Designing a minibinder against a glyoxalase

The target is a glyoxalase from Alphaproteobacteria, possibly just one domain of the protein.

Target sequence: MLSHVTVATRDFPQARRFYEPVMAALGLRIMYFNDTTPFISWANQAGDRPWFFLTLPQNGSTHEPGNGQMNALLAPDRATVDHVYSVAMENLGRCEGPPGLRLHYHADFYAAYVRDPDGNKLCFVCHEPEA

The starting binder, 64 residues long: SMFDFFKRNQPAMQAVVEKGPYTPADIIDVFEVLEELYENGEDVELTEEEFEEIFEEVKEARNQ

A model of the two together, with the target as the first chain:
């Protein structure tokens, strides 16, 4: 369904401090990086879509997070949700909801919510029952 | 894998990007070309000249 997602930042080195360890904790790898544009992309181990991109705002304006916009990233298990949340908190993330069940969605909706250093909201979610 | 294909081509691609300027949109369009090459079985390491041609083509196409 999704081809890719692009997230903008005001401060590329600061955003990398957050996204590099967070994406690694989700099992995603840097597929391409250059510090000239600048541009960085992540993919799964095989390089399959969807891809995740980090870059500066296109029009040269200051980045402003969209109200009500959130990227929900799949985690393979609940332990990964816990782990990536901790990594985010250690790397300039801000808590918007600690790991836990959100039963109003469904019985196995296990998620955490954070904001990146630019204020973009993220969700880390596992939909699978606890093993 | 597509990941290995992208990583193998990163040095030549980076060399062209540094000669720029190229935008994030240009890079994304080049990713589309690379994906197509990989899916068509052309799992090879492209040269800087080949990347220069690809970057200029995607840039020109966007200005159409």
């Amino acid at each position: 369904m999704l081809s890719h997602v692009t997230v903008a930042t005001r401060d590329f080195p600061q955003a990398r401090r957050f996204y590099e360890p967070v994406m690694a904790a989700l099992g995603l790898r840097i597929m391409y990086f250059n510090d000239t544009t600048p541009f960085i992309s992540w993919a799964n181990q095989a390089g399959d879509r969807p891809w995740f991109f980090l870059t500066l705002p296109q029009n040269g304006s200051t980045h402003e997070p969209g109200n009500g916009q959130m990227n929900a990233l799949l985690a393979p298990d609940r332990a990964t949700v816990d782990h990536v949340y901790s990594v985010a908190m250690e790397n300039l993330g801000r808590c918007e909801g600690p790991p836990g069940l959100r039963l109003h969605y469904h019985a196995d909706f296990y998620a955490a919510y954070v904001r990146d250093p630019d204020g973009n909201k993220l969700c880390f979610v596992c939909h699978e029952p606890e093993a | 894998s597509m990941f290995d294909f992208f990583k193998r081509n990163q040095p030549a691609m980076q060399a062209v990007v540094e000669k720029g300027p190229y935008t994030p949109a240009d890079i994304i369009d080049v990713f589309e070309v690379l994906e197509e090459l990989y899916e068509n079985g052309e799992d090879v390491e492209l040269t800087e000249e080949e990347f220069e041609e690809i970057f200029e083509e995607v840039k020109e196409a966007r200005n159409q």

The site is a sheet surface on the target, with Met31, Tyr32, Phe39, Trp51 and Phe53 on its strands and Thr37, Ala46 and Arg49 in neighbouring loops. The binder lays two helices across it. All structures and effects on binding described here are computed, not measured. Each step edits the template, the best design so far.

1. What happens with E18K/P24A/F31Y? In the binder, Glu18 grazes target Thr36, Pro24 rests on target Thr37, Phe39 and Thr55, and Phe31 in helix 2 sits among target Met31, Tyr32, Phe39, Ser41, Trp51 and Phe53. The result is a much poorer predicted binder, with no reliable placement on the target. Burying a hydroxyl in this largely nonpolar patch may be costly, but any of the edits could contribute.

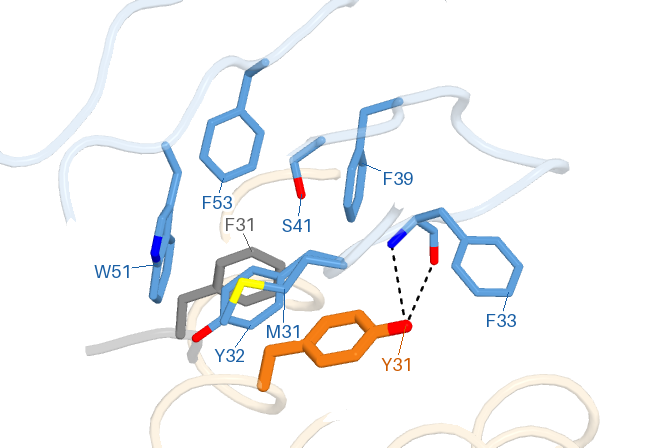
F31Y beside target Tyr32, Phe39, Trp51 and Phe53, with the old side chain gray, the new one orange and target residues blue. Dashes in these pictures mark polar contacts in a single prediction; only those that persist from model to model count as bonds in the text.

2. How does F3I/E35I fare? Binder Phe3, early in helix 1, covers target Arg29, Ile30, Met31, Ala46 and Gly47, while binder Glu35 forms a salt bridge with target Arg49 and leans on Trp51. The predicted loss is large, and the complex cannot be modelled with confidence. Isoleucine cannot make the salt bridge, and its branch near the backbone may fit badly at position 3.

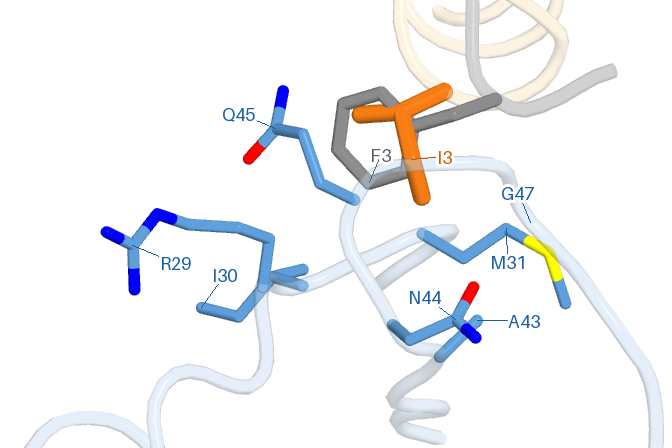
F3I with target Arg29, Ile30, Met31 and Gly47.

3. Can helix 2 take the smaller side chains of P24A/I27A? Binder Pro24 and Ile27 both meet target Thr37 and Phe39, with the proline also reaching Thr55 and the isoleucine Tyr32. This is a far poorer predicted binder. Both alanines touch only target Thr37, and the binder's backbone hydrogen bonds to target Ala46 disappear. Uncovering the aromatic rings probably sacrifices useful hydrophobic packing.

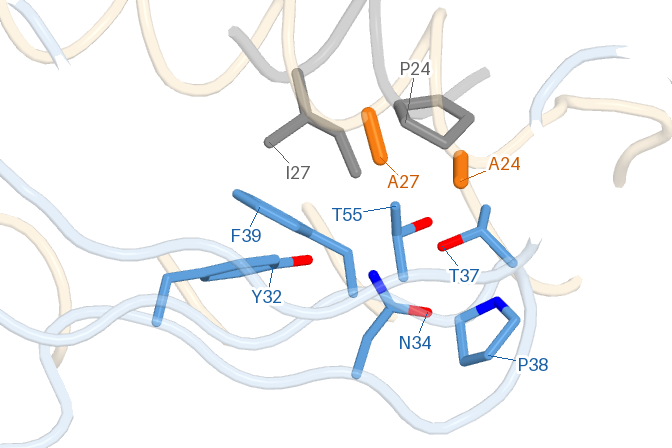
I27A and P24A with target Tyr32, Thr37, Phe39 and Thr55.

4. What about K7R/V17A/F31V? Binder Lys7 lies on target Met31, Val17 on target Asn34, and Phe31 in the target's aromatic patch. A large predicted loss follows, with no dependable pose to inspect. Valine may be too short to fill the ring's space, although its effect cannot be separated from the others.

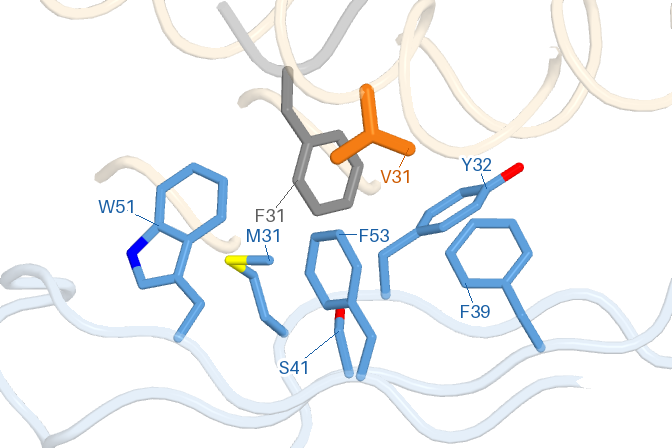
F31V with target Met31, Tyr32, Phe39, Trp51 and Phe53.

5. Where does K7Q/Q14N/E32S lead? Binder Lys7 rests on target Met31, Gln14 hydrogen-bonds to target Tyr32 and touches Asn34, and Glu32 pairs with target Arg49. It gives a better predicted binder, which becomes the template. Binder Gln7 now hydrogen-bonds to the backbone of target Ile30 and Met31. Binder Asn14 keeps the bond to Tyr32 and, like binder Gln10, gains one to the backbone of target Phe33. Binder Ser32 trades the salt bridge for a hydrogen bond to Arg49. Amides can both donate and accept hydrogen bonds, so they plausibly suit this exposed strand backbone, though no edit earns the credit alone.

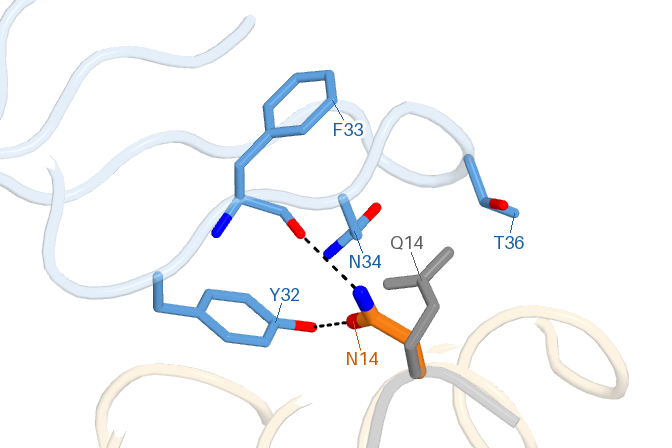
Q14N with target Tyr32, Phe33, Asn34 and Thr36.

6. What does F3W/F6I/I28K do? Binder Phe3 lies against target Arg29 to Met31 and Gly47, Phe6 against target Met31 and Trp51, and Ile28 against target Phe39 and Phe53. The predicted loss is large. Binder Trp3 hydrogen-bonds to the target Ile30 backbone but leaves Gly47, and Ile6 misses Trp51. Binder Lys28 keeps the aromatic contacts and bonds to target Thr6, while binder Phe31 loses target Met31 and Ser41. A bulkier ring and a charge beside nonpolar residues may unsettle the fit.

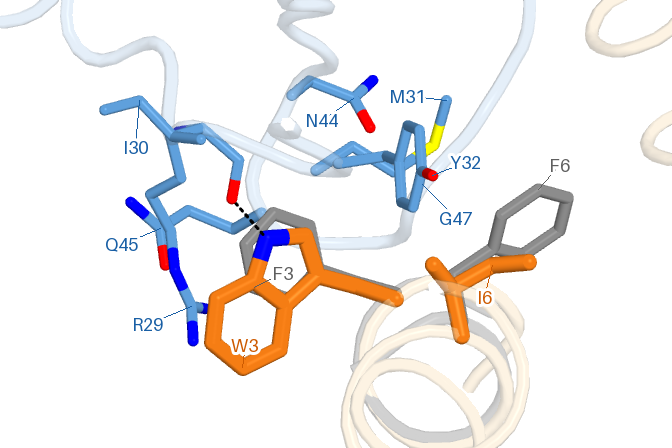
F3W and F6I with target Arg29, Ile30, Met31 and Gly47.

7. What if the same two binder phenylalanines, flanking target Met31, change by F3M/F6M? Predicted binding is about unchanged, and the template stays. Binder Met3 keeps the ring's contacts and adds target Ala43 and Ala46, while Met6 holds target Met31 but not Trp51. Flexible, unbranched methionine seems able to stand in for both rings.

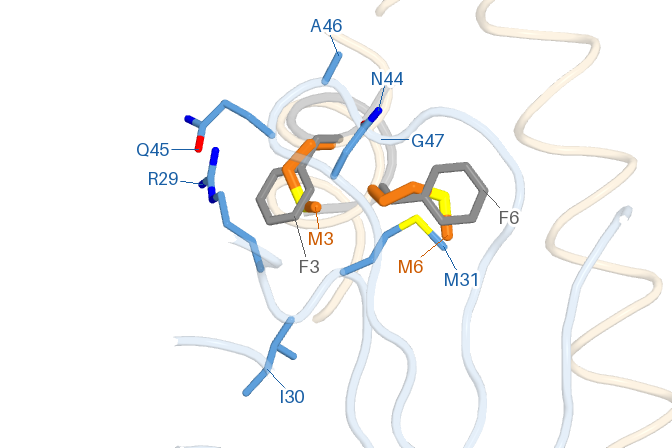
F3M and F6M with target Arg29, Ile30, Met31 and Ala46.

8. How does M2L/Q7G turn out? Binder Met2 makes a backbone hydrogen bond with target Ala46, and Gln7 bonds to the backbone of target Ile30 and Met31. The design is a much poorer predicted binder. Binder Leu2 touches target Trp51, Gly7 makes no lasting contact, and the backbone bonds to Ala46 vanish. Glycine removes the amide and tends to weaken helices, so the start of helix 1 probably loses its anchoring.

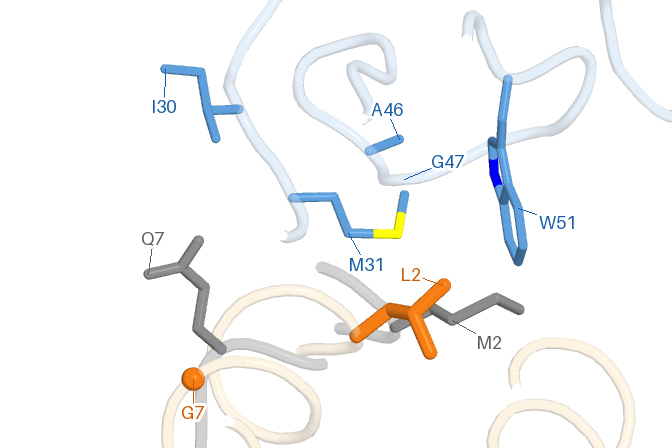
M2L and Q7G with target Ile30, Met31, Ala46 and Trp51.

9. What comes of F6L/I27K/I28V? Binder Phe6 meets target Met31 and Trp51, while Ile27 and Ile28 share target Phe39 and reach Tyr32 and Phe53 respectively. There is a large predicted loss, and the binder's position becomes uncertain. Putting a charge against the target's aromatic rings while shrinking two other hydrophobic side chains is a plausible cause.

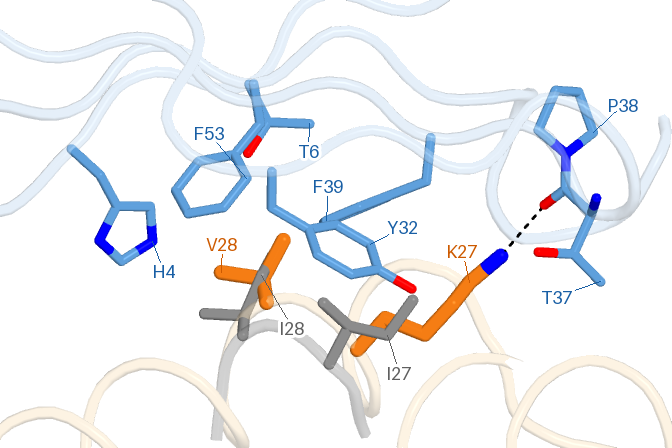
I28V and I27K with target Tyr32, Thr37, Phe39 and Phe53.

10. How does the interface respond to F6Y/Q10F/T23L? Binder Phe6 sits on target Met31 and Trp51, Gln10 touches target Tyr32 and bonds to the Phe33 backbone, and Thr23, in a loop, brushes target Thr37. The predicted loss is large. Binder Tyr6 keeps its neighbours and Leu23 stays peripheral, but Phe10, now on target Met31 and Tyr32, cannot make the hydrogen bond. The bonds from binder Met2 to target Ala46 and from Gln7 to target Ile30 also go, suggesting that the added bulk shifts helix 1.

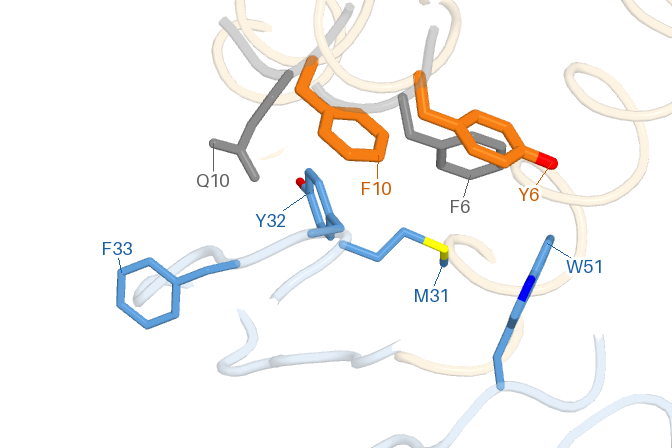
Q10F and F6Y with target Met31, Tyr32, Phe33 and Trp51.

11. And F6W/Q10Y/E35Y? These replace binder Phe6 on target Met31 and Trp51, Gln10 at target Tyr32 and Phe33, and Glu35, the partner of target Arg49. They yield a far poorer predicted binder. Binder Trp6 touches only Met31, and Tyr35 lies on Arg49 and Trp51 without a salt bridge. Binder Tyr10 keeps its bond to Phe33, but Gln7 and Asn14 lose theirs to the backbone of target Ile30 and Phe33. Large rings may disturb the neighbouring hydrogen bonds, and the missing charge pair may add to the cost.

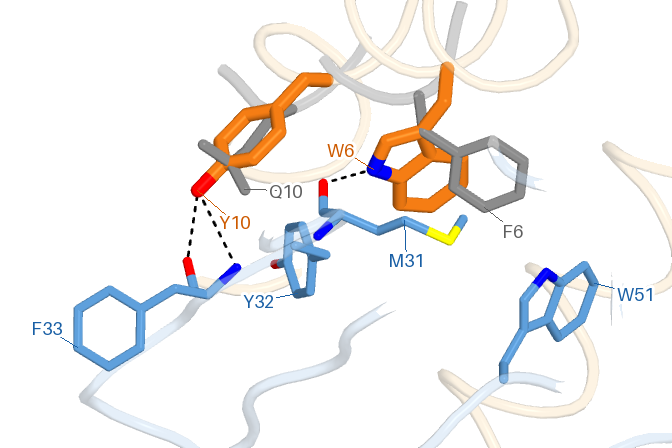
Q10Y and F6W with target Met31, Tyr32, Phe33 and Trp51.

12. What is the effect of Q10G/M13Q/E35A? Binder Gln10 and Met13 both contact target Tyr32, Gln10 also bonds to the Phe33 backbone, and Glu35 meets target Arg49 and Trp51. The outcome is a large predicted loss without a trustworthy pose. Removing the amide and the salt bridge while making position 13 polar probably strips away too much at once.

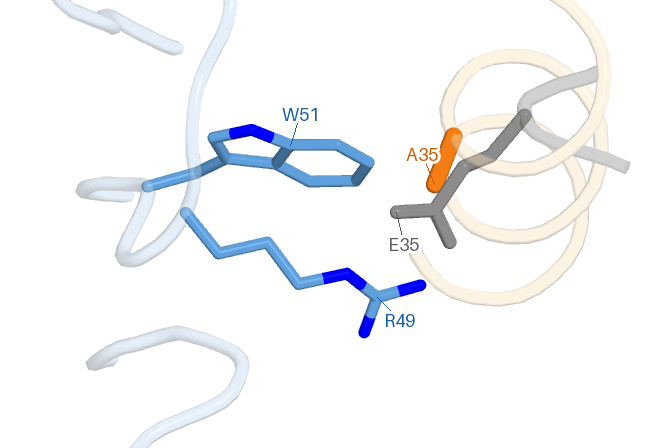
E35A with target Arg49 and Trp51.

13. Where does F3M/F31M leave the design? Binder Phe3 sits by target Arg29 to Met31 and Gly47, and binder Phe31 occupies the aromatic patch. The pair brings a predicted gain and forms the new template. Binder Met3 adds target Ala43. Binder Met31 keeps target Tyr32, Phe39, Trp51 and Phe53 but gives up target Met31 and Ser41. Binder Gln7 swaps its bond to the target Met31 backbone for one to Arg29, and Asn14 gains a bond to target Asn34. Pliable side chains may let the helices settle more closely, though neither edit is tested alone.

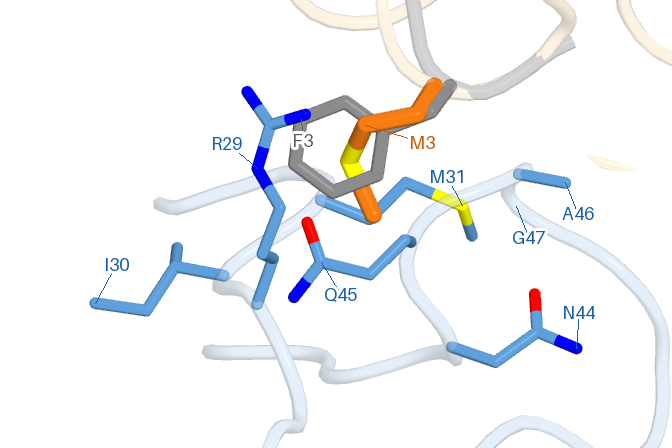
F3M with target Arg29, Ile30, Met31 and Gly47.

14. What follows from M3I/N14L/I28W? Binder Met3 nestles between target Arg29 to Met31, Ala43 and Gly47, Asn14 bonds to target Tyr32, Phe33 and Asn34, and Ile28 contacts target Phe39 and Phe53. This is a much poorer predicted binder, with no convincing placement. Leucine cannot supply asparagine's hydrogen bonds, tryptophan may crowd the sheet, and isoleucine at position 3 again accompanies a loss.

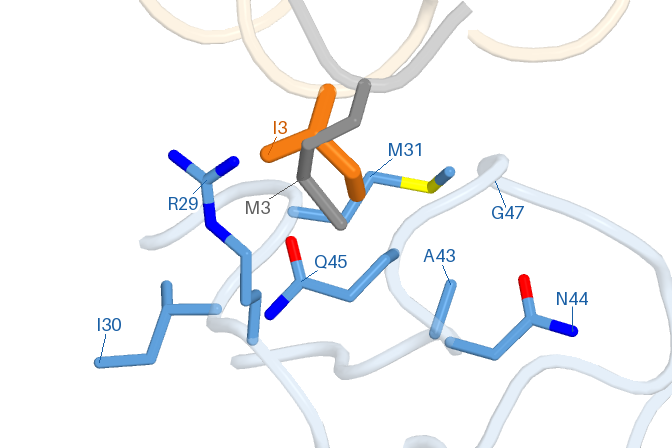
M3I with target Arg29, Ile30, Met31 and Ala43.

15. What does P24A/T47S change? Binder Pro24 touches target Thr37, Phe39 and Thr55, whereas binder Thr47, in a loop, has no regular partner on the target. Predicted binding stays roughly level, so the template is kept. Binder Ala24 retains Phe39 and Thr55, and Ser47 remains out of contact. This points to I27A as the likelier cause in step 3, although the template has changed since then.

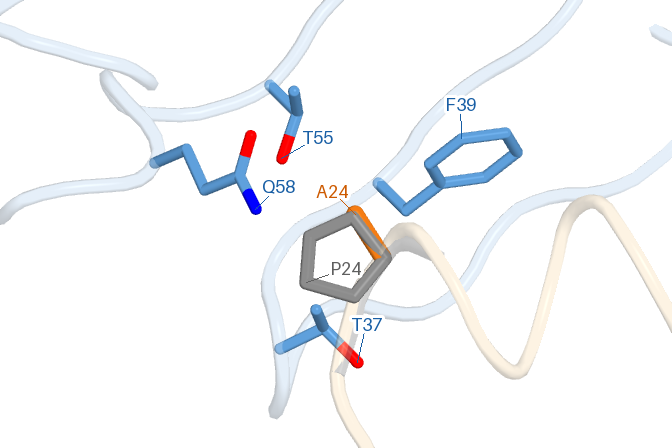
P24A with target Thr37, Phe39 and Thr55.

16. How does R8K/E18N/V44G fare? Binder Arg8 and Val44 make no consistent contact with the target, and Glu18 only skims target Asn34 and Thr36. The result is a better predicted binder and is carried forward. Binder Asn18 hydrogen-bonds to both Asn34 and Thr36, while Lys8 and Gly44 stay off the interface and Pro24 loses target Thr55. The new bonds are the likeliest explanation, but indirect effects of the other edits remain possible.

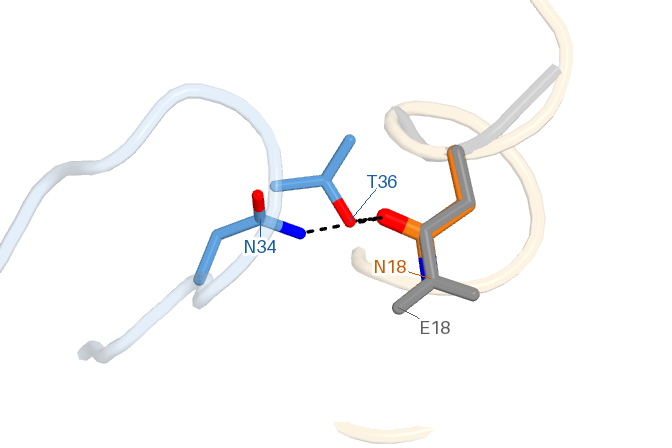
E18N with target Asn34 and Thr36.

The best design overall comes from step 16 and carries F3M/K7Q/R8K/Q14N/E18N/F31M/E32S/V44G. It is a far better predicted binder than the start, and its interface is modelled with confidence.

Final sequence: SMMDFFQKNQPAMNAVVNKGPYTPADIIDVMSVLEELYENGEDGELTEEEFEEIFEEVKEARNQ

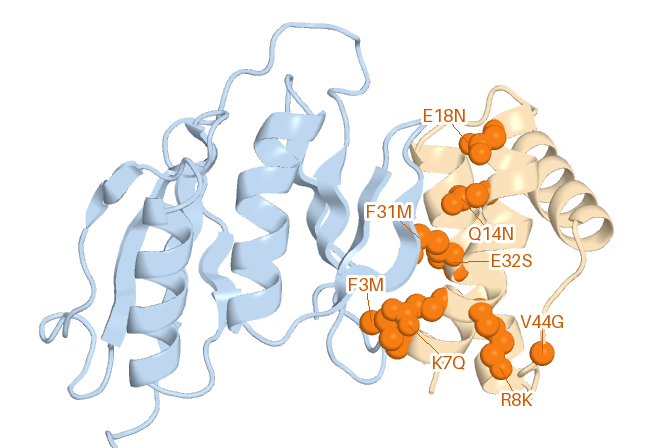
The final complex, with the target pale blue, the binder pale orange and the side chains that differ from the start as orange spheres.

What does this target want from a binder? The predictions favor a row of amides on helix 1, with binder Gln7, Gln10, Asn14 and Asn18 hydrogen-bonding along the target from Arg29 to Thr36. They also favor keeping the backbone bonds from binder positions 2 and 3 to target Ala46. Beside these, they favor nonpolar packing: methionine at binder position 3 and phenylalanine or methionine at 6 around target Met31, with binder Met13, Ile27, Ile28 and Met31 over the aromatic patch of target Tyr32, Phe39, Trp51 and Phe53. Target Arg49 is met by binder Glu35 and Ser32, and binder position 24 appears to accept proline or alanine.

The predictions disfavor isoleucine or tryptophan at binder position 3, tyrosine or valine at 31, larger rings or branched side chains at 6, lysine at 27 or 28, and shrinking Ile27. They also disfavor replacing Glu35, or exchanging the amides for glycine or hydrophobic residues. Because every step combines edits, these preferences are inferences about individual positions.